# Fitting a minibinder to a C-type lectin domain-containing protein

The binder covers a surface of the target, a C-type lectin domain-containing protein, where helices, strands and loops meet. Aromatic and other nonpolar side chains lie there among charged and polar ones. The binder, a 93-residue minibinder, faces them with its third and fourth helices.

Target sequence: MSLSASSVIVSGGGVRSVNQAYTAKEASEIPEGFAKVCRGQGWDTKSTWEKLNKGKSWYGAENGAYIYLNEMDGKWWIDAPSGEGVYIAKGDGSPSPVLSGWTPLDPSYAPVPTLTDTCS

Starting binder: SREIEEIIRLLKELLKMDDAEEAKRQMREIARKLRAYPFPKPMSKPIVMFLDLVEEVERAEYVSEELREKRREITELLIEVLRAQLERERRAQ

Every structure and binding effect here is computed rather than measured in a laboratory. Mutations are always in the binder, and each design is compared with the parent sequence, meaning the best one so far.

## 1. p.Lys45Tyr

Q: Binder Lys45, in helix 3, rests against target Phe34 and Trp77, hydrogen-bonds to Tyr68 and forms a salt bridge with Asp79. What happens to predicted binding with p.Lys45Tyr?

A: It is roughly unchanged, and the parent sequence stays. The tyrosine keeps target Tyr68 and Trp77 as partners and gains Leu52, but loses Phe34 and Asp79. Ring packing and a new salt bridge from binder Lys41 to target Glu84 may offset the losses.

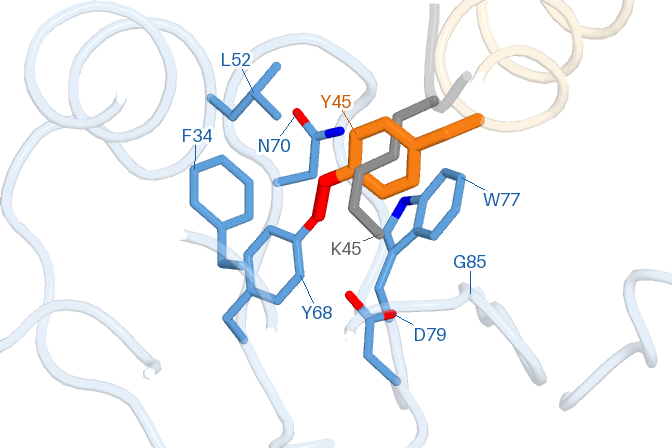
The p.Lys45Tyr site, with the old side chain gray, the new one orange, and target residues including Tyr68, Trp77 and Asp79 blue. In every panel, a dashed line is a polar contact in that particular model; a bond that most other predictions lack is treated as absent in the text.

## 2. p.Glu80Asp and p.Arg88Glu

Q: In binder helix 4, Glu80 forms a salt bridge with target Lys51, and Arg88 hydrogen-bonds to target Gln41. Do p.Glu80Asp and p.Arg88Glu give better affinity than the parent sequence has?

A: No, predicted affinity is poorer. Neither new residue holds a contact with the target. Aspartate may be too short to reach the lysine, though either mutation could cause the decline.

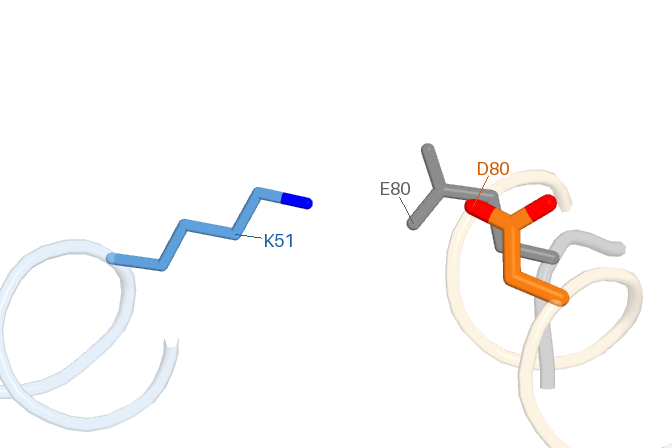
The p.Glu80Asp site with target Lys51.

## 3. p.Lys70Gln

Q: Binder Lys70, in helix 4, lies against target Asp73 and hydrogen-bonds to its backbone. Can I order p.Lys70Gln without worrying about losing binding?

A: Yes, binding is predicted to improve greatly, and this design becomes the parent sequence. Glutamine makes the same contacts, so they do not explain the gain. The positive charge appears unnecessary here.

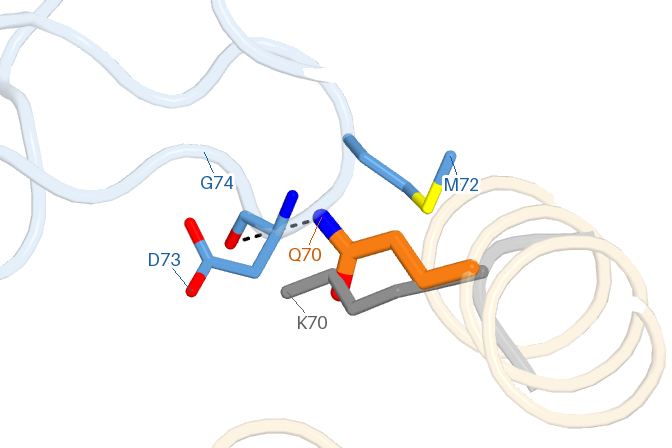
The p.Lys70Gln site with target Met72, Asp73 and Gly74.

## 4. p.Val48Leu and p.Val81Phe

Q: Binder Val48, in helix 3, touches target Trp77 and Leu105, while binder Val81, in helix 4, meets target Trp43. Do p.Val48Leu and p.Val81Phe weaken or strengthen binding?

A: Neither; predicted binding is steady, and both valines stay. The larger side chains keep the same partners, so extra bulk seems to add little. Elsewhere, the binder loses a salt bridge to target Lys54 and a hydrogen bond to target Gln41.

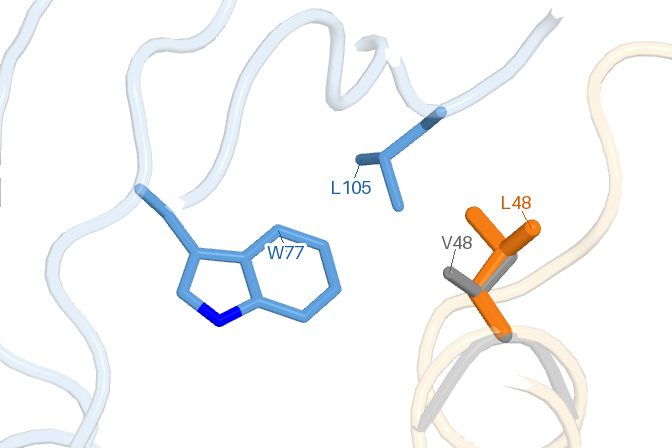
The p.Val48Leu site with target Trp77 and Leu105.

## 5. p.Pro42Gly and p.Glu69Arg

Q: Binder Pro42, in helix 3, sits against target Glu84, while binder Glu69, in helix 4, has no lasting partner on the target. Do p.Pro42Gly and p.Glu69Arg reduce binding?

A: No, they increase predicted binding, and both join Gln70 in the parent sequence. The arginine hydrogen-bonds to the backbone of target Glu71 and Met72, despite lying near the positive Lys54. The glycine only grazes target Val37, Gln41 and Trp43, and binder Lys41 gains a salt bridge to target Glu84. These polar links may account for the gain, but neither mutation can take the credit alone.

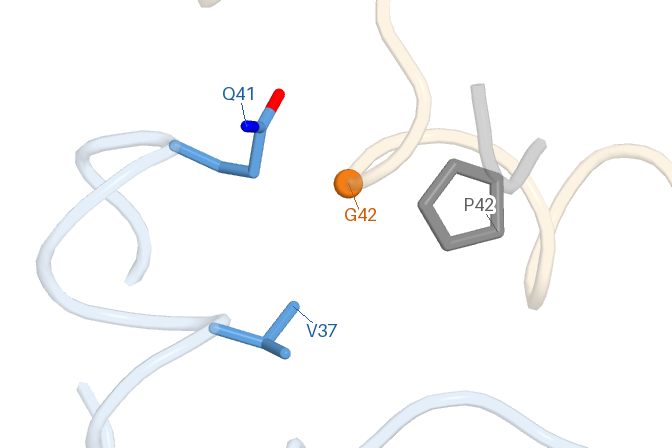
The p.Pro42Gly site with target Val37 and Gln41, the old binder overlaid on the new pose.

## 6. p.Glu80Gln and p.Gln85Met

Q: In binder helix 4, Glu80 pairs with target Lys51, and Gln85 brushes target Gln41. Is a design with p.Glu80Gln and p.Gln85Met predicted to improve on the parent sequence?

A: No, it is a predicted step backward. Binder Gln80 offers the lysine a hydrogen bond in place of a salt bridge, and Met85 finds no stable partner. Losing the charge pair is a plausible cause, although the bridge from binder Lys41 to target Glu84 also disappears.

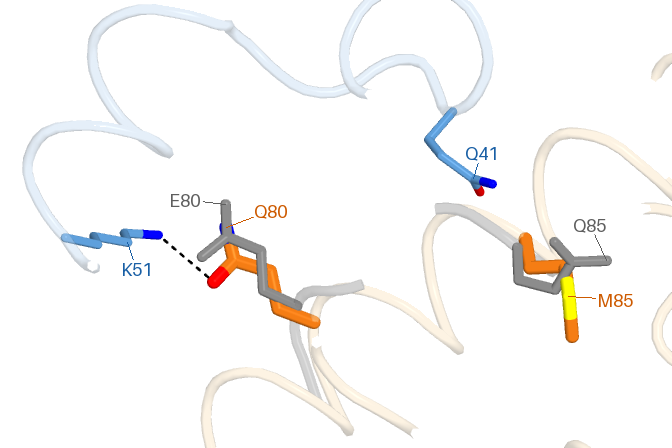
The p.Glu80Gln and p.Gln85Met sites with target Gln41 and Lys51.

## 7. p.Val81Ala

Q: Binder Val81 leans on Trp43, in a target loop. What happens to binding if we go with p.Val81Ala?

A: Very little, by prediction, so valine stays. Alanine still reaches the tryptophan. Together with the phenylalanine in design 4, this suggests that the position accepts nonpolar side chains of quite different sizes.

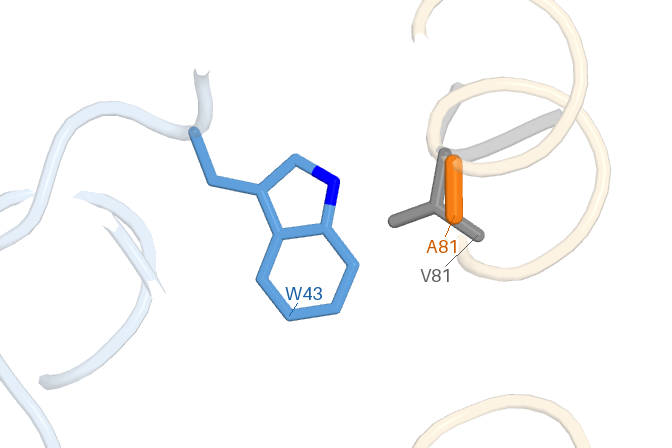
The p.Val81Ala site with target Trp43.

## 8. p.Lys45Arg

Q: Binder Lys45 engages target Phe34, Tyr68, Trp77 and Asp79. Does p.Lys45Arg give better affinity than the parent sequence has?

A: No, computed affinity is about equal, and lysine stays. Arginine preserves those contacts and adds a hydrogen bond to the backbone of target Gly83. Both side chains have a long stem and a positive tip, so they probably do the same job.

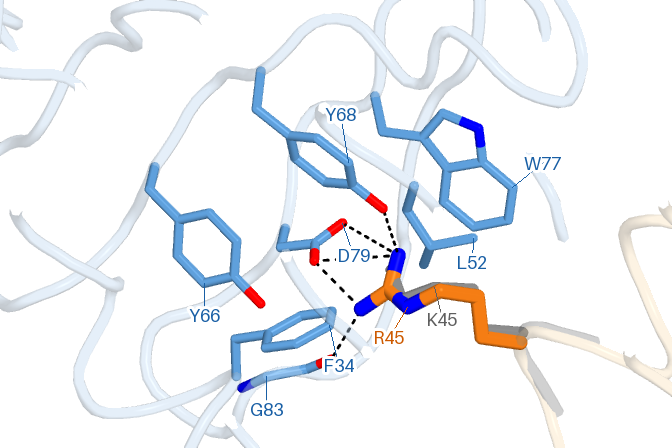
The p.Lys45Arg site with target residues including Tyr68, Trp77, Asp79 and Gly83.

## 9. p.Pro46Asp and p.Glu73Asp

Q: Binder Pro46, in helix 3, rests on target Trp43. Binder Glu73, in helix 4, forms a salt bridge with target Lys54 and touches Met72. Can I order p.Pro46Asp with p.Glu73Asp without risking binding?

A: No, binding is expected to drop sharply. Binder Asp46 hardly reaches the tryptophan, while binder Asp73 keeps the methionine contact but loses the salt bridge. A charge beside an aromatic ring and an acid with shorter reach could each contribute.

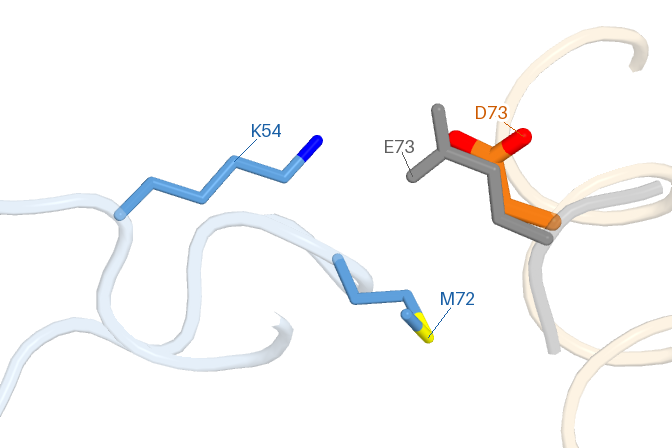
The p.Glu73Asp site with target Lys54 and Met72.

## 10. p.Gly42Met

Q: Binder Gly42 makes only glancing contact with target Val37, Gln41 and Trp43. Does p.Gly42Met weaken or strengthen binding?

A: Neither; modelled binding is steady, and glycine stays. Methionine settles against target Val37 and Gln41, but contacts with target Phe34 and Lys90 are lost elsewhere. The gains and losses may cancel.

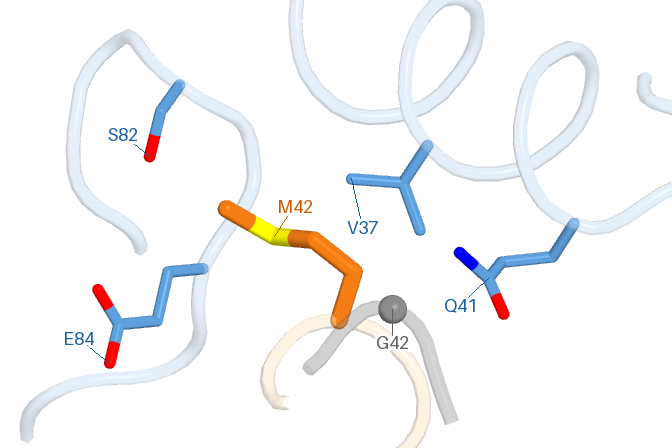
The p.Gly42Met site with target Val37, Gln41, Ser82 and Glu84.

## 11. p.Ala84Ser and p.Gln85Arg

Q: In binder helix 4, Ala84 skims target Gln41 and Trp43, and Gln85 just reaches target Gln41. Do p.Ala84Ser and p.Gln85Arg reduce binding?

A: No, predicted binding holds, though neither is carried forward. The serine lightly touches target Gln41, Gly42 and Trp43, and the arginine has no lasting contact. Both positions seem too peripheral for these changes to matter.

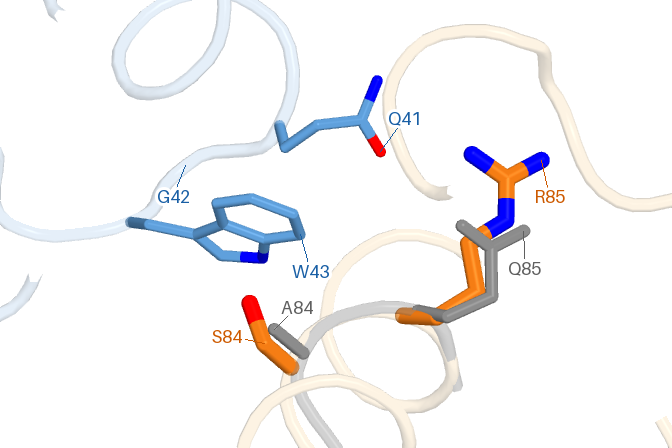
The p.Ala84Ser and p.Gln85Arg sites with target Gln41, Gly42 and Trp43.

## 12. p.Glu73Phe

Q: Binder Glu73 pairs with target Lys54 and lies against target Met72. Is p.Glu73Phe predicted to be an improvement on the parent sequence?

A: No, the prediction is a large step backward. The ring gives up both partners and leans on target Lys51. Over in helix 3, binder Met49 loses target Trp77, and binder Glu56 loses its salt bridges to target Lys75 and Lys90. Replacing the acid with a bulky ring seems to disturb the fit of both helices.

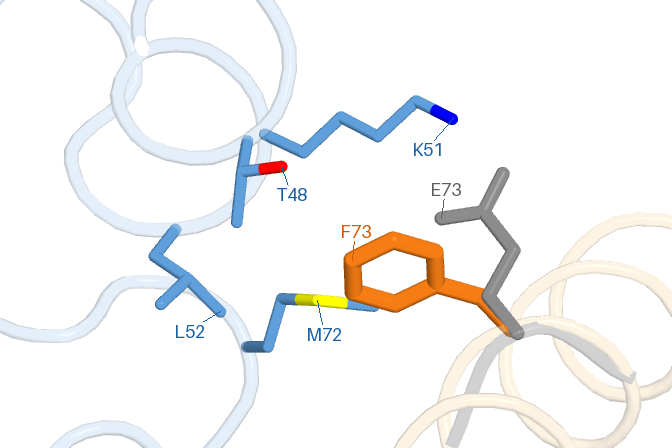
The p.Glu73Phe site with target Thr48, Lys51, Leu52 and Met72, the old binder overlaid on the new pose.

## 13. p.Met43Val and p.Arg69Trp

Q: Binder Met43, in helix 3, brushes target Gln41 and Trp43, while binder Arg69 hydrogen-bonds to the backbone of target Glu71 and Met72. What happens to binding with p.Met43Val and p.Arg69Trp?

A: It is predicted to get much weaker. The valine sits more firmly against target Gln41 and Trp43, while the new tryptophan touches target Met72 without making the backbone hydrogen bonds. Their loss is a likely cause, but neither mutation is tested alone.

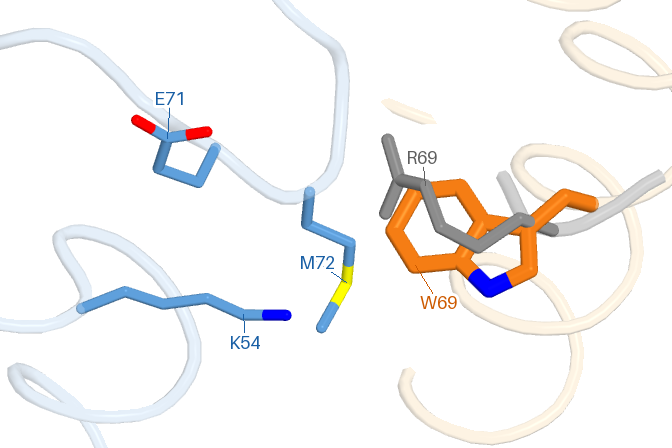
The p.Arg69Trp site with target Lys54, Glu71 and Met72.

## 14. p.Ala84Leu

Q: Binder Ala84 has only faint contact with target Gln41 and Trp43. Does p.Ala84Leu give better affinity than the parent sequence has?

A: No, predicted affinity is about equal, and alanine stays. Even leucine only skims target Gly42 and Trp43. As with serine, the position seems to offer little to grip.

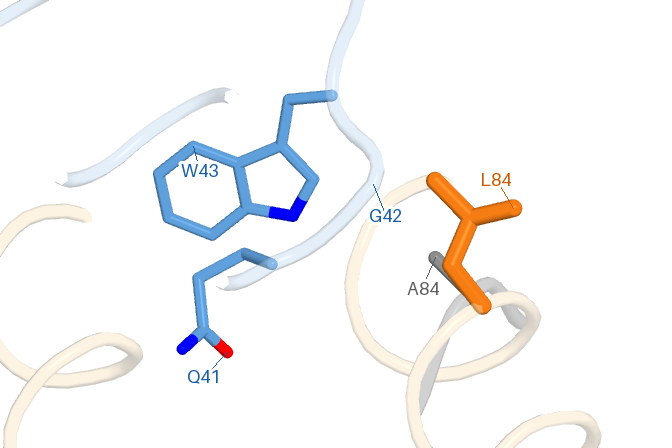
The p.Ala84Leu site with target Gln41, Gly42 and Trp43.

## 15. p.Gly42Ala and p.Met49Asn

Q: Binder Gly42 grazes target Val37, Gln41 and Trp43. Further along helix 3, binder Met49 nestles among target Leu52, Met72, Asp73 and Trp77. Can I order p.Gly42Ala with p.Met49Asn without losing binding?

A: No, a steep drop is predicted. The alanine touches target Gln41. The asparagine hydrogen-bonds to target Asn70 and still meets Asp73, but loses the nonpolar partners, and binder Glu56 loses its salt bridges. Since position 42 tolerates methionine, the likelier cause is the short, polar asparagine in a hydrophobic site.

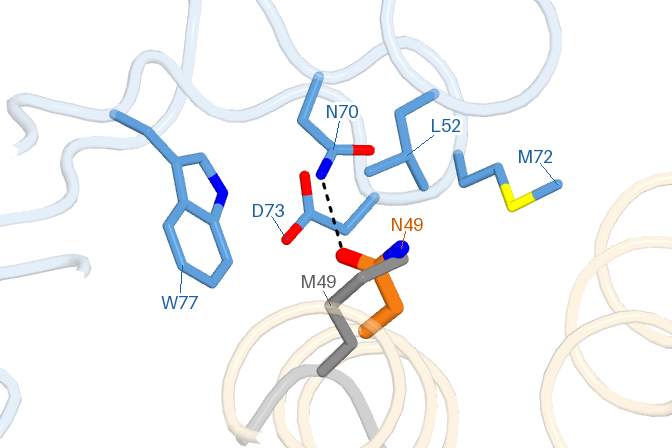
The p.Met49Asn site with target Leu52, Asn70, Met72, Asp73 and Trp77.

## 16. p.Glu80Lys and p.Arg88Val

Q: Binder Glu80 bridges to target Lys51, and binder Arg88 lies along target Gln41. Do p.Glu80Lys and p.Arg88Val reduce binding?

A: Yes, they reduce predicted binding. The new lysine puts a positive charge beside target Lys51, and the valine holds no contact. Repulsion plausibly replaces attraction, though losing the arginine may also matter.

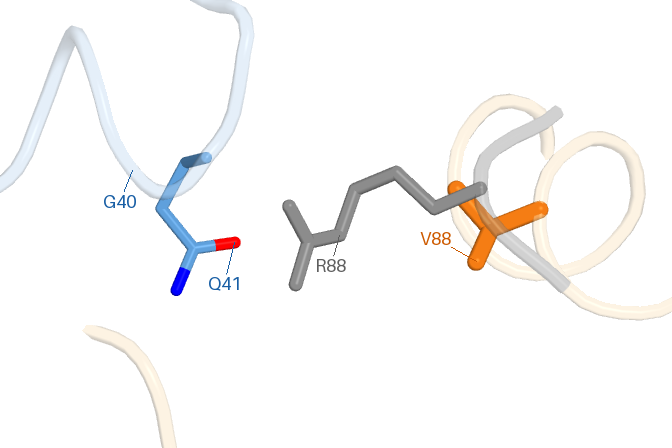
The p.Arg88Val site with target Gly40 and Gln41.

## 17. p.Gly42Leu and p.Ile74Leu

Q: Binder Gly42 lightly touches target Val37, Gln41 and Trp43, while binder Ile74, in helix 4, presses against target Met72 and Asp73. Are p.Gly42Leu and p.Ile74Leu predicted to improve on the parent sequence?

A: No, they are a predicted step backward. Binder Leu42 meets target Val37, while binder Leu74 keeps target Met72 but loses Asp73. Binder Arg69 also loses its hydrogen bond to target Met72. Leucine's different branching at position 74 may suit this loop less well, but the two mutations cannot be separated.

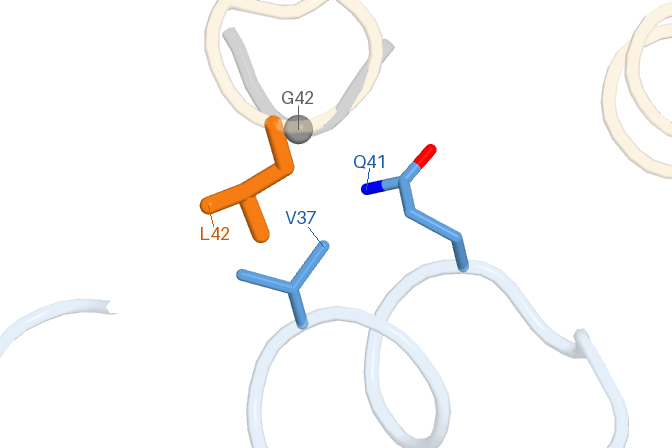
The p.Gly42Leu site with target Val37 and Gln41.

## The best design

Design 5 is the best overall, carrying p.Pro42Gly, p.Glu69Arg and p.Lys70Gln. Its predicted binding is far better than that of the starting binder, and its interface is modelled with confidence.

Final binder: SREIEEIIRLLKELLKMDDAEEAKRQMREIARKLRAYPFPKGMSKPIVMFLDLVEEVERAEYVSEELRRQRREITELLIEVLRAQLERERRAQ

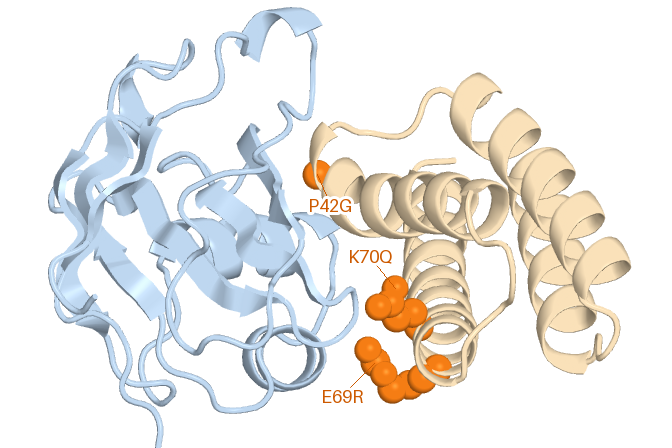
The whole final complex, with the target pale blue, the binder pale orange, and side chains that differ from the start as orange spheres.

## What this target wants from a binder

The predictions favor a nonpolar center with matched charges around it. At the center, binder Met49 supplies a long hydrophobic side chain to target Leu52, Met72 and Trp77. Binder Ile74 and Leu77 also cover target Met72, while binder Pro46 and Val81 meet target Trp43.

Around that center, they favor glutamate at binder positions 73 and 80, facing target Lys54 and Lys51. Binder Asp52 and Glu56 add salt bridges to target Lys75, though neither is varied. Along the target loop from Glu71 to Asp73, the favored binder residues are glutamine at 70, the only single mutation to bring a predicted gain, and arginine at 69, which bonds to the backbone and arrives together with Gly42.

Binder position 45 accepts lysine, arginine or tyrosine, all of which reach target Tyr68 and Trp77. Added bulk at binder positions 48, 81 and 84 brings no predicted benefit.

The clearest thing to avoid is phenylalanine at binder position 73. On the less direct evidence of paired mutations, the predictions also disfavor shortening binder Glu73 or Glu80, neutralizing or reversing the charge at 80, putting tryptophan at 69 or leucine at 74, and replacing Pro46 or Met49 with a short polar or charged side chain.